The target was acylphosphatase from Cupriavidus metallidurans.

Target sequence: MTTTTETWQLFAHGRVQGVGYRAACADRATSLGLGGWVRNRVDGRVEVLASGPRERLEALRVWMEAGPPAAQVSKVEVAQAAPQLFDRFDWLPTA

Starting nanobody (VHH), numbered sequentially along its chain: DVQLVESGGGLVHPGGSLRLSCAASGRTSSSYNMGWFRQAPGKDREFVAAISRSGGSAYYADSVQGRFTISRDNDKNSVYLQMNSLKPEDTAVYYCAAIPPYFAVLTAPYYEYWGRGTQVTVSS

A model of the two together, with the target as the first chain:
């Protein structure tokens, strides 16, 4: 019926850049029906802003804790963010 | 260069329904996320609902969740608010507004274009 949309900011730490993380994350988020974006941070983290139902956001968070095969994720930080609406899940430039 | 005109307001008994419409003139509103705000006399404007550019996702204030449904038809440059199970507390002037993507939808100052509003009154 009606689903409550939440917006989460997530950061993946560890060996998460240069391992196909962004591409895999975008594919996973898209398959979950989430909107938002993913980008590398200059400090070595991968940052995600994702919007959708809580259950789908939890599924993305769980996936992010493992990442693609080449990744070694040490932790994923999650915070609630002010609601935003998206129609798709994009890559953004490194910041 | 986007004008928004609301319609469909009126007087309705508690428990009743109304459907508000918001027509955008001339230019495509499909480049904007769209929102509804309301303002009761003596109160601040408050967020009601917002919908993404494609209409594929929406966000609702807790006070209207489950009772109101926002939708849009980009071919008609129109946004709608179906209001069911209306309560006296829903009495307000309802405003349609347009916000660029990548801004938080609850923050009224981020909305660039506003309609003049339509009155909704819920009373016996």
């Amino acid at each position: 019926m009606t689903t409550t949309t939440e917006t989460w900011q997530l950061f993946a730490h560890g060996r998460v850049q240069g391992v196909g993380y962004r591409a895999a994350c975008a594919d996973r988020a898209t398959s979950l029906g989430l909107g938002g974006w993913v980008r590398n941070r200059v400090d070595g983290r991968v940052e995600v802003l994702a919007s959708g139902p809580r259950e789908r956001l939890e599924a993305l968070r769980v996936w992010m804790e493992a990442g693609p095969p080449a990744a070694q994720v040490s932790k994923v930080e999650v915070a609630q963010a002010a609601p935003q609406l998206f129609d798709r899940f994009d890559w953004l430039p490194t910041a | 260069d986007v004008q928004l005109v609301e319609s469909g307001g009126g007087l309705v008994h508690p428990g009743g329904s109304l459907r508000l419409s918001c027509a955008a003139s001339g230019r495509t509103s499909s480049s904007y996320n769209m929102g509804w705000f309301r303002q009761a006399p003596g109160k601040d404007r408050e967020f009601v609902a917002a919908i993404s550019r494609s209409g594929g996702s929406a966000y609702y204030a807790d006070s209207v969740q489950g009772r109101f449904t926002i939708s849009r038809d980009n071919d008609k440059n129109s946004v709608y608010l179906q209001m069911n199970s209306l309560k006296p507390e829903d009495t307000a002037v309802y405003y349609c507004a347009a916000i660029p993507p990548y801004f938080a939808v609850l923050t009224a100052p981020y909305y660039e274009y506003w309609g003049r509003g339509t009155q909704v009154t819920v009373s016996s």

All structures were computed rather than measured, as was every verdict on whether an edit helped, hurt or preserved binding.

## Variant 1: two CDR3 positions

V105->T/P109->E was predicted to weaken binding greatly relative to the starting design, which remained the running best. The binder's V105 had formed a backbone-to-backbone hydrogen bond with target P83 and rested against P83 and L85, while binder P109 had no steady contact. The variant could not be placed reliably on the target. Threonine's hydroxyl may have suited these nonpolar neighbours poorly, although the glutamate could also have been responsible.

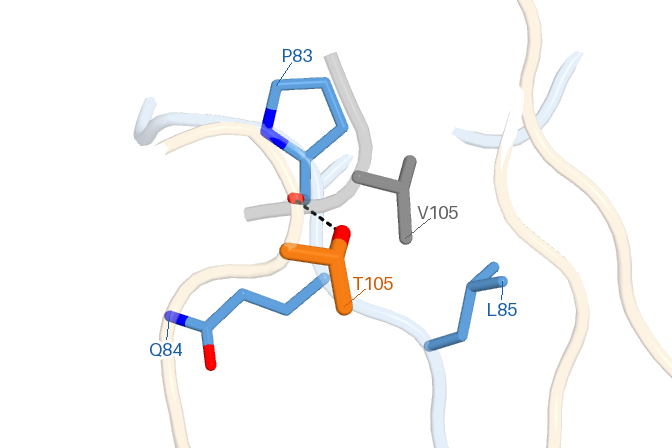
V105->T beside target P83, Q84 and L85, with the old side chain gray, the new one orange and target residues blue. In every panel, a dashed line is a polar contact in that particular model; some don't hold up in repeat predictions, and the text doesn't count them.

## Variant 2: an aromatic and a valine

With Y102->W/V105->T, predicted affinity was far lower, and no dependable binding arrangement emerged. Y102, in CDR3, had leaned on target F86 and hydrogen-bonded to target D90. Tryptophan is larger and lacks the tyrosine hydroxyl, but its effect could not be separated from that of the recurring threonine. Both edits were dropped.

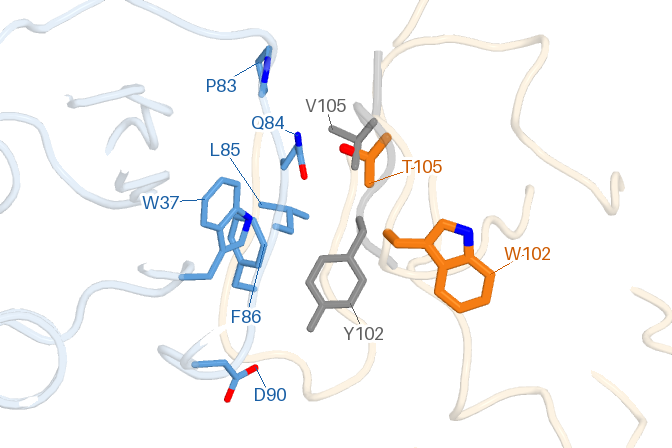
Y102->W/V105->T laid onto the earlier pose, near target W37, P83, L85, F86 and D90.

## Variant 3: two CDR2 serines

S52->T/S57->T was predicted to be severely damaging and was discarded. The binder's S52 had hydrogen-bonded to target D87, and its S57 to the backbone of target F86. Threonine retains the hydroxyl, yet the model of the complex became unreliable. An added methyl group may have crowded either site or altered the loop's shape.

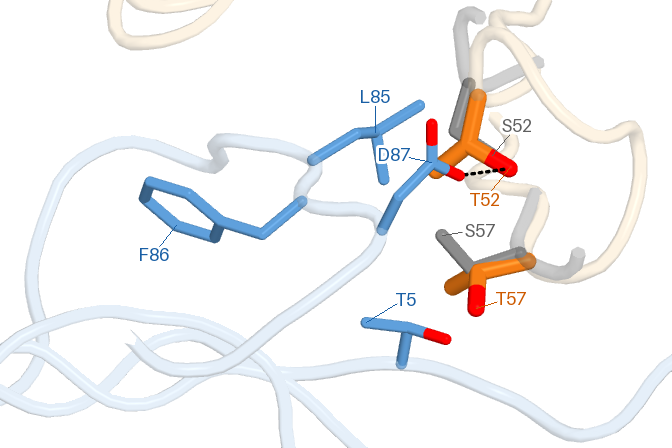
S52->T/S57->T beside target T5, L85, F86 and D87.

## Variant 4: an arginine and an isoleucine

Predicted affinity fell steeply with R53->L/I99->P, which was not kept. R53, in CDR2, had engaged target D87 through both a backbone hydrogen bond and a salt bridge; I99, in CDR3, had no lasting target contact. No trustworthy complex was obtained. Leucine cannot form the salt bridge, and proline might separately have distorted CDR3.

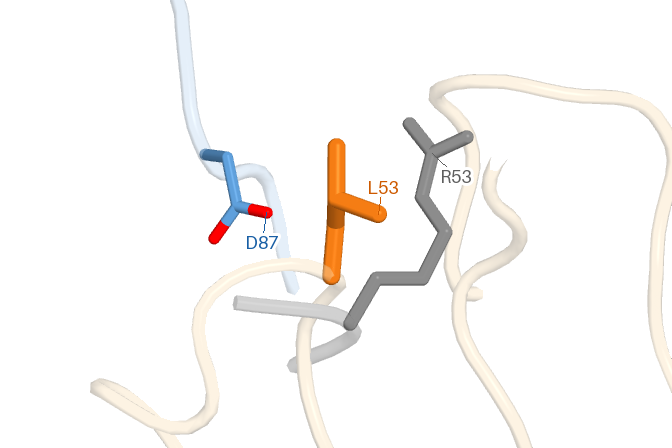
R53->L beside target D87.

## Variant 5: positions 57 and 105

S57->A/V105->L was predicted to be tolerated, with no clear gain, so the running best stood. The binder's A57 lost the hydrogen bond to the target's F86 backbone and only grazed L85 and F86. L105 preserved valine's contacts and also reached target Q84, while binder Y59 gained contact with L85. Either the serine's bond mattered little or the added packing offset its loss.

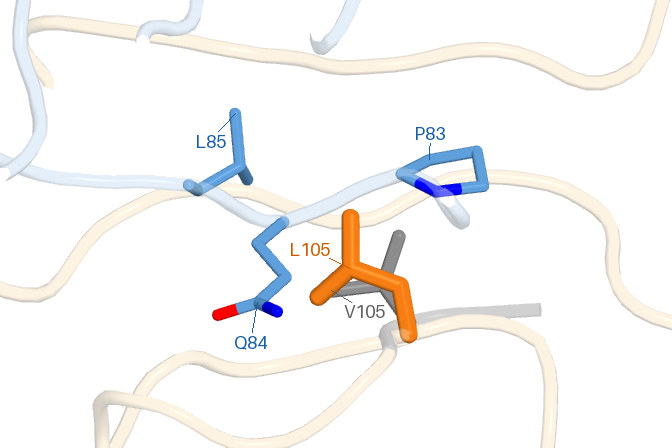
V105->L beside target P83, Q84 and L85.

## Variant 6: two rings in CDR2

S54->H/S57->Y was predicted to weaken binding and was set aside. The binder's H54 kept its packing and backbone bond to target D87 but lost serine's side-chain bond. Y57 exchanged the F86 backbone bond for one to the target's G33 backbone and lay against F86 and D87. Binder G56 gained a backbone bond to D87, but the R53 salt bridge and the backbone bond from binder A58 to target T5 disappeared. The rings may have shifted the loop at a net cost.

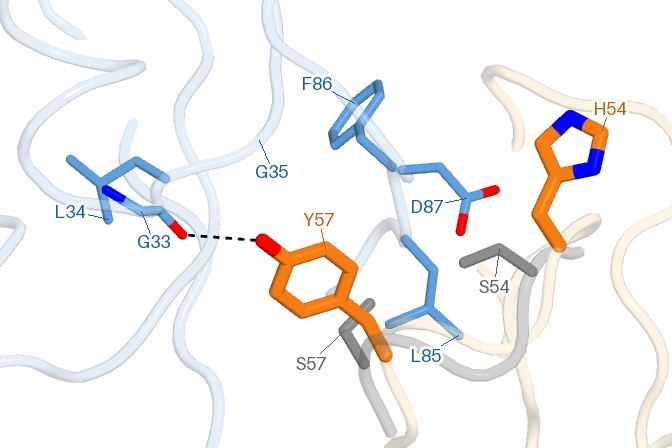
S54->H/S57->Y near target G33, L85, F86 and D87.

## Variant 7: opposite charges in CDR2

For S52->D/S57->R, predicted affinity was much lower, and the edits were abandoned. Both serines had made hydrogen bonds to the target, and the variant had no credible placement. Aspartate at binder position 52 would have faced the like-charged target D87, a plausible source of repulsion, though the long arginine might also have interfered.

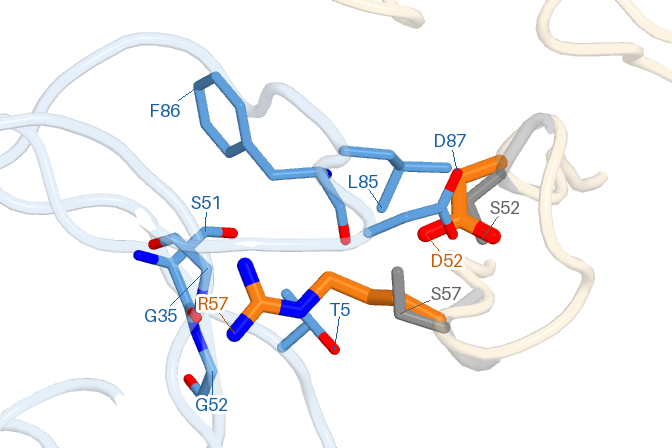
S52->D/S57->R laid onto the earlier pose, near target T5, S51, L85, F86 and D87.

## Variant 8: position 104

A104->L alone was predicted to weaken binding sharply and was rejected. This CDR3 alanine had only brushed target A82, P83 and Q84, but with leucine the complex could no longer be modelled reliably. Light contact evidently did not guarantee spare room: leucine was probably too long to fit beside this target loop.

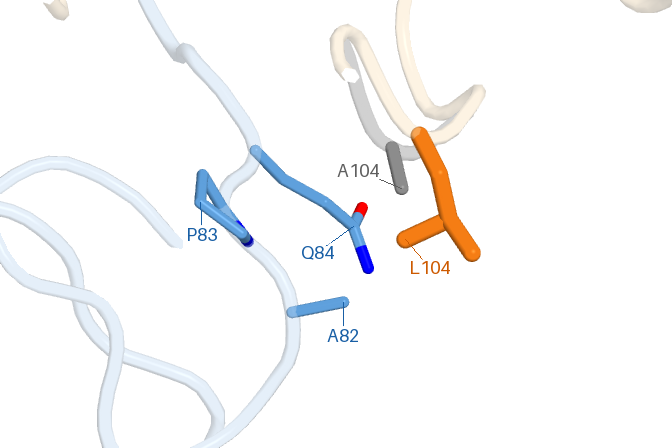
A104->L beside target A82, P83 and Q84.

## Variant 9: position 50

A50->F was predicted to be highly damaging, leaving the starting design as the running best. The alanine, at the beginning of CDR2, had made slight contact with target L85. The variant yielded no convincing complex, perhaps because a phenyl ring obstructed that leucine or displaced neighbouring binder side chains.

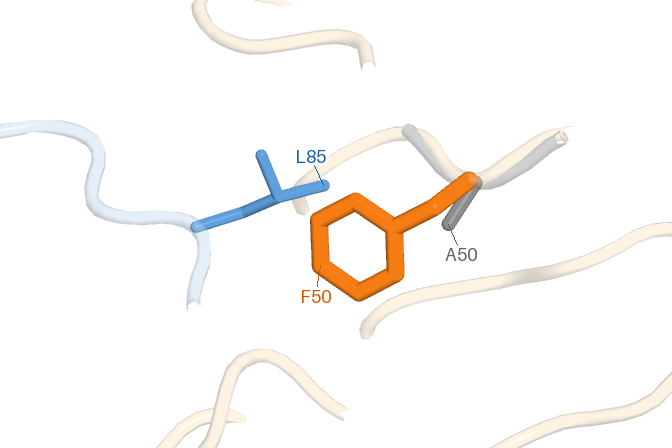
A50->F laid onto the earlier pose, beside target L85.

## Variant 10: positions 52 and 58

S52->M/A58->Y lowered predicted affinity greatly and was not retained. Methionine could not reproduce the hydrogen bond from binder S52 to target D87. Binder A58 had bonded to target T5 through its backbone, which tyrosine could in principle still do, but both replacements added considerable bulk. With the variant's placement uncertain, neither edit could be singled out.

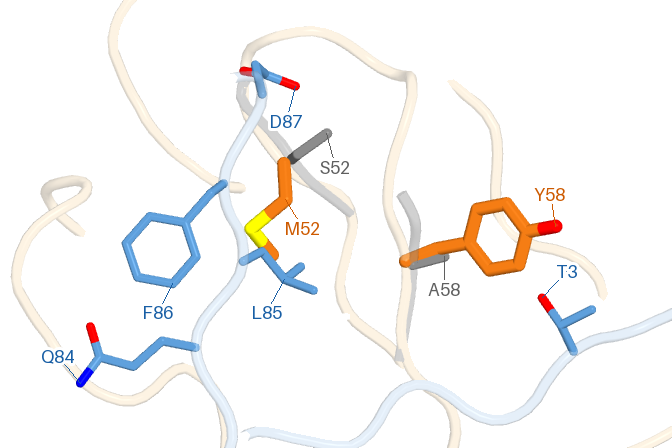
S52->M/A58->Y laid onto the earlier pose, near target T3, L85, F86 and D87.

## Variant 11: neighbours in CDR2

G56->R/S57->M was predicted to strengthen binding greatly and became the running best. The binder's G56 had scarcely reached target D87, whereas R56 lay against it and hydrogen-bonded to the target backbone at G33 and D87. M57 gave up serine's bond to F86 and settled against target T5, S51 and L85. Arginine's long hydrogen-bond donor and methionine's flexible nonpolar chain seemed to fill underused space, although their separate contributions were unknown.

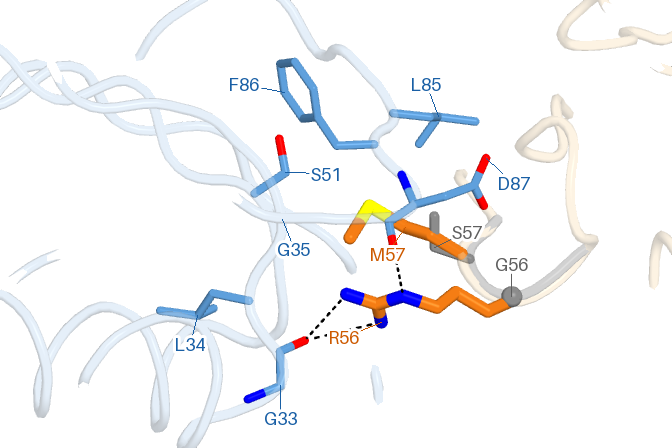
G56->R/S57->M near target G33, S51, L85, F86 and D87.

## Variant 12: either side of V105

Predicted affinity was higher with A104->T/L106->V, and both edits joined the running best. In place of alanine's glancing contacts, binder T104 rested on target A82 and hydrogen-bonded to the P83 backbone. Binder V106 maintained leucine's contact with P83. The new bond suggested that a compact polar residue fitted where leucine had not, but the valine may have contributed too.

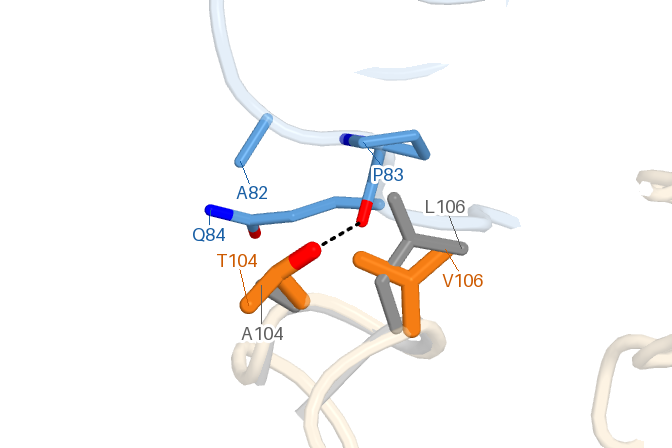
A104->T/L106->V beside target A82, P83 and Q84.

## Variant 13: the ends of CDR2

A50->S/Y59->K was predicted to weaken binding drastically relative to the new running best, which was retained. The binder's Y59 had covered target T5 and P83, and its A50 had lightly met L85. No reliable arrangement was found for the variant. Replacing a broad ring with a charged chain plausibly removed important packing, while serine added polarity near the target's leucine.

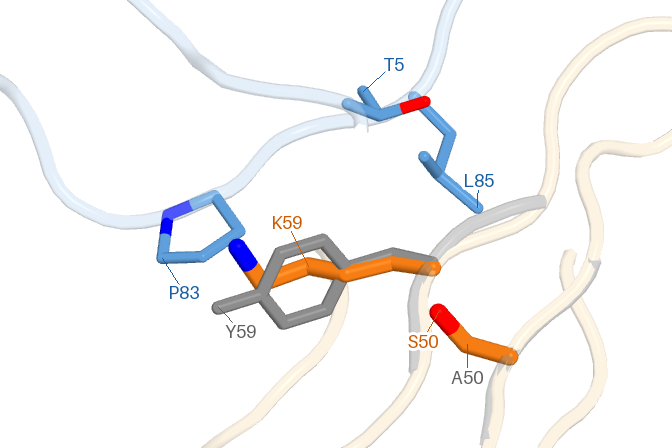
A50->S/Y59->K laid onto the earlier pose, near target T5, P83 and L85.

## Variant 14: position 54

S54->L was predicted to be advantageous and was carried into the running best. The binder's L54 lost the side-chain hydrogen bond to target D87 but kept its backbone bond and packing there. Binder R56 gained a backbone bond to D87 and Y102 gained contact with target W37, while R53 lost its salt bridge. Leucine may have favoured a loop shape that presented more backbone donors to the aspartate, outweighing the lost side-chain interactions.

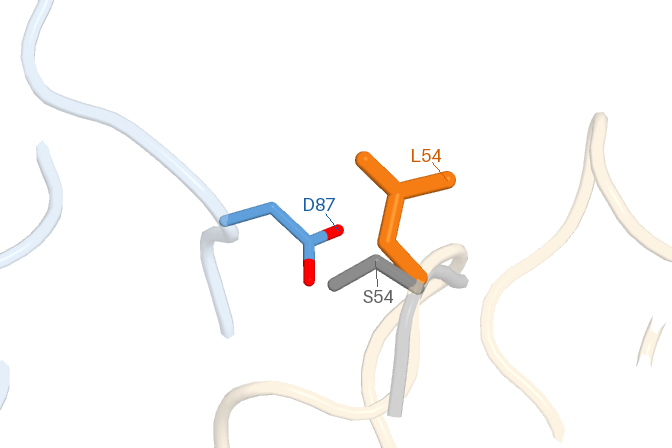
S54->L beside target D87.

## Variant 15: position 59

With Y59->H, predicted affinity was lower, so tyrosine stayed. The binder's histidine still met target P83, but replaced the packing against T5 with a hydrogen bond to its backbone. That bond apparently did not compensate for a smaller, more polar ring.

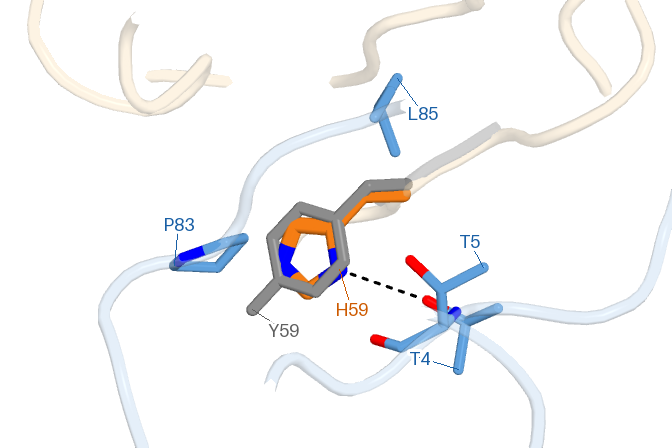
Y59->H beside target T4, T5, P83 and L85.

## Variant 16: positions 52 and 105

S52->D/V105->I was predicted to be very damaging and was discarded. I105 reproduced valine's contacts. The binder's D52 still touched target L85 but lost serine's bond to D87, and the backbone bonds from binder R53, L54 and R56 to D87 all vanished. The R53 salt bridge returned, binder N33 bonded to the L85 backbone, and binder I51 met target T2, without rescuing the outcome. The pattern suggested that the added negative charge had pushed D87 out of its CDR2 site.

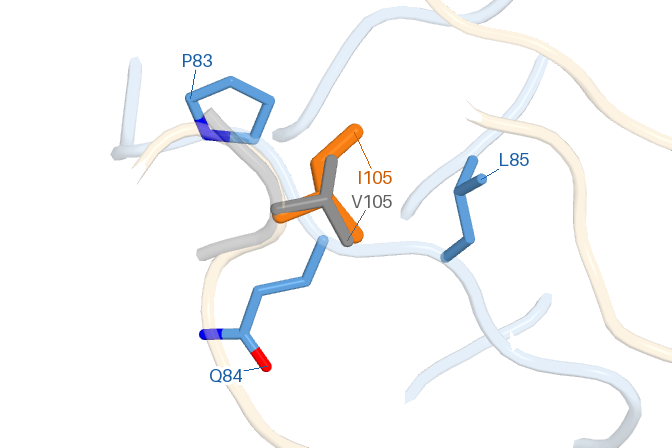
V105->I beside target P83, Q84 and L85.

## Variant 17: positions 52 and 102

S52->N/Y102->V was predicted to weaken binding heavily, and the running best was unchanged. The binder's N52 kept contact with target L85 and hydrogen-bonded to both D87 and the F86 backbone. Nevertheless, the same backbone bonds to D87 were lost, as binder R53 switched to packing and a salt bridge. V102 lost tyrosine's contacts with target W37 and F86, making a backbone bond to Q84 instead. Either the rearranged CDR2 or the missing aromatic ring could have explained the decline.

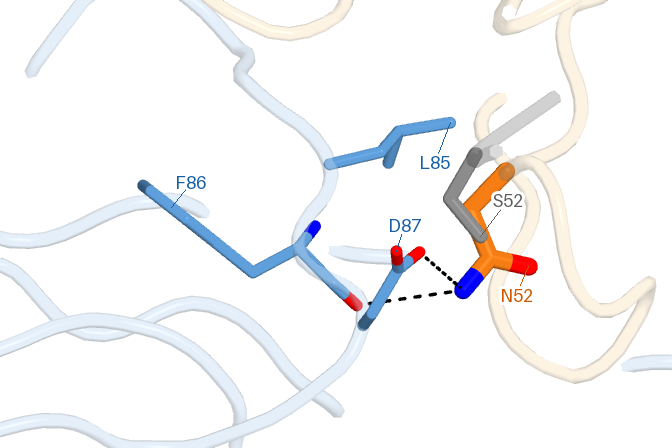
S52->N beside target L85, F86 and D87.

## Variant 18: positions 53 and 106

Predicted affinity was far lower for R53->I/V106->F, and neither edit was kept. The binder's I53 retained the backbone bond to target D87, and F106 touched target A82 as well as P83. Only the packing of binder S52 against target L85 was lost, so the contacts did little to explain so large a drop.

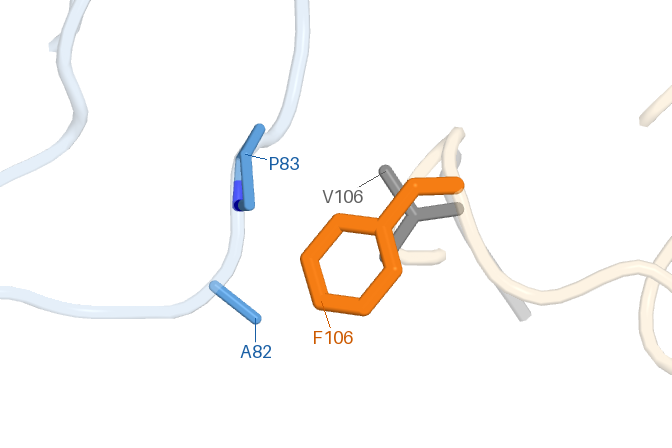
V106->F beside target A82 and P83.

## Variant 19: position 53

R53->K left predicted affinity essentially unchanged, and arginine was retained. Both residues bonded to target D87 through the binder's backbone. Lysine preserved that bond and the positive charge, consistent with there being no need for arginine's particular head group.

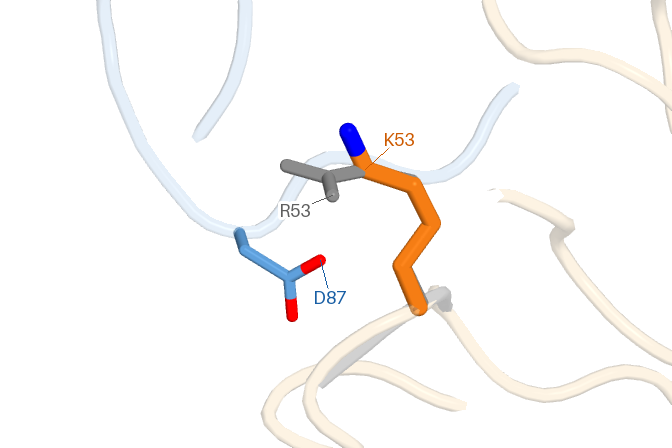
R53->K beside target D87.

## The design and its target

The best design overall was variant 14, which combined S54->L/G56->R/S57->M/A104->T/L106->V. Its predicted binding was far stronger than that of the starting nanobody, and its interface was modelled with confidence.

Final sequence: DVQLVESGGGLVHPGGSLRLSCAASGRTSSSYNMGWFRQAPGKDREFVAAISRLGRMAYYADSVQGRFTISRDNDKNSVYLQMNSLKPEDTAVYYCAAIPPYFTVVTAPYYEYWGRGTQVTVSS

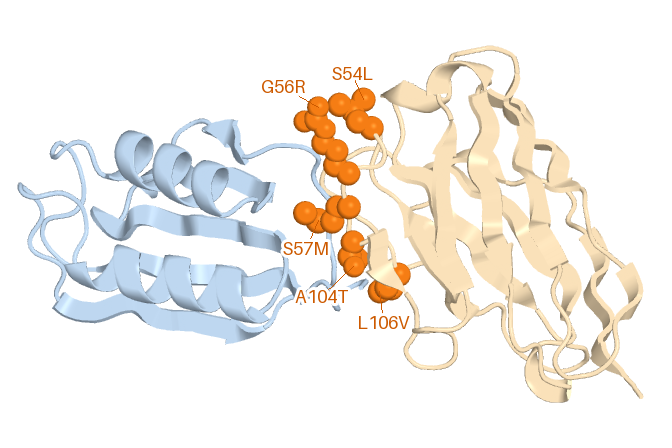
The final complex, with the target pale blue, the binder pale orange and side chains that differ from the start shown as orange spheres.

The predictions favoured a binder that gripped the target's loop from A82 to D87 with both CDR2 and CDR3. Target D87 was best served by the binder's S52 hydroxyl and the backbone at positions 53, 54 and 56, with leucine at 54 and arginine at 56 lying against it. This arrangement appeared more valuable than a salt bridge from position 53, where arginine and lysine served equally. Flexible methionine at binder position 57 covered target T5, S51 and L85, and the backbone of binder A58 held T5.

Around target P83, the favoured binder residues were tyrosine at 59, a compact hydrogen-bonding threonine at 104, an aliphatic residue at 105 whose backbone paired with the target's, and valine at 106. Binder Y102 supplied an aromatic surface for target W37 and F86.

Single edits argued against phenylalanine at binder position 50, leucine at 104 and histidine at 59. Paired edits, less conclusively, argued against replacing S52, especially with an acid, and against changing Y102, placing threonine at 105 or making position 53 nonpolar. Added bulk and new hydrogen bonds did not suffice in themselves: the predictions favoured them where the backbone bonds to the target and the aromatic packing survived.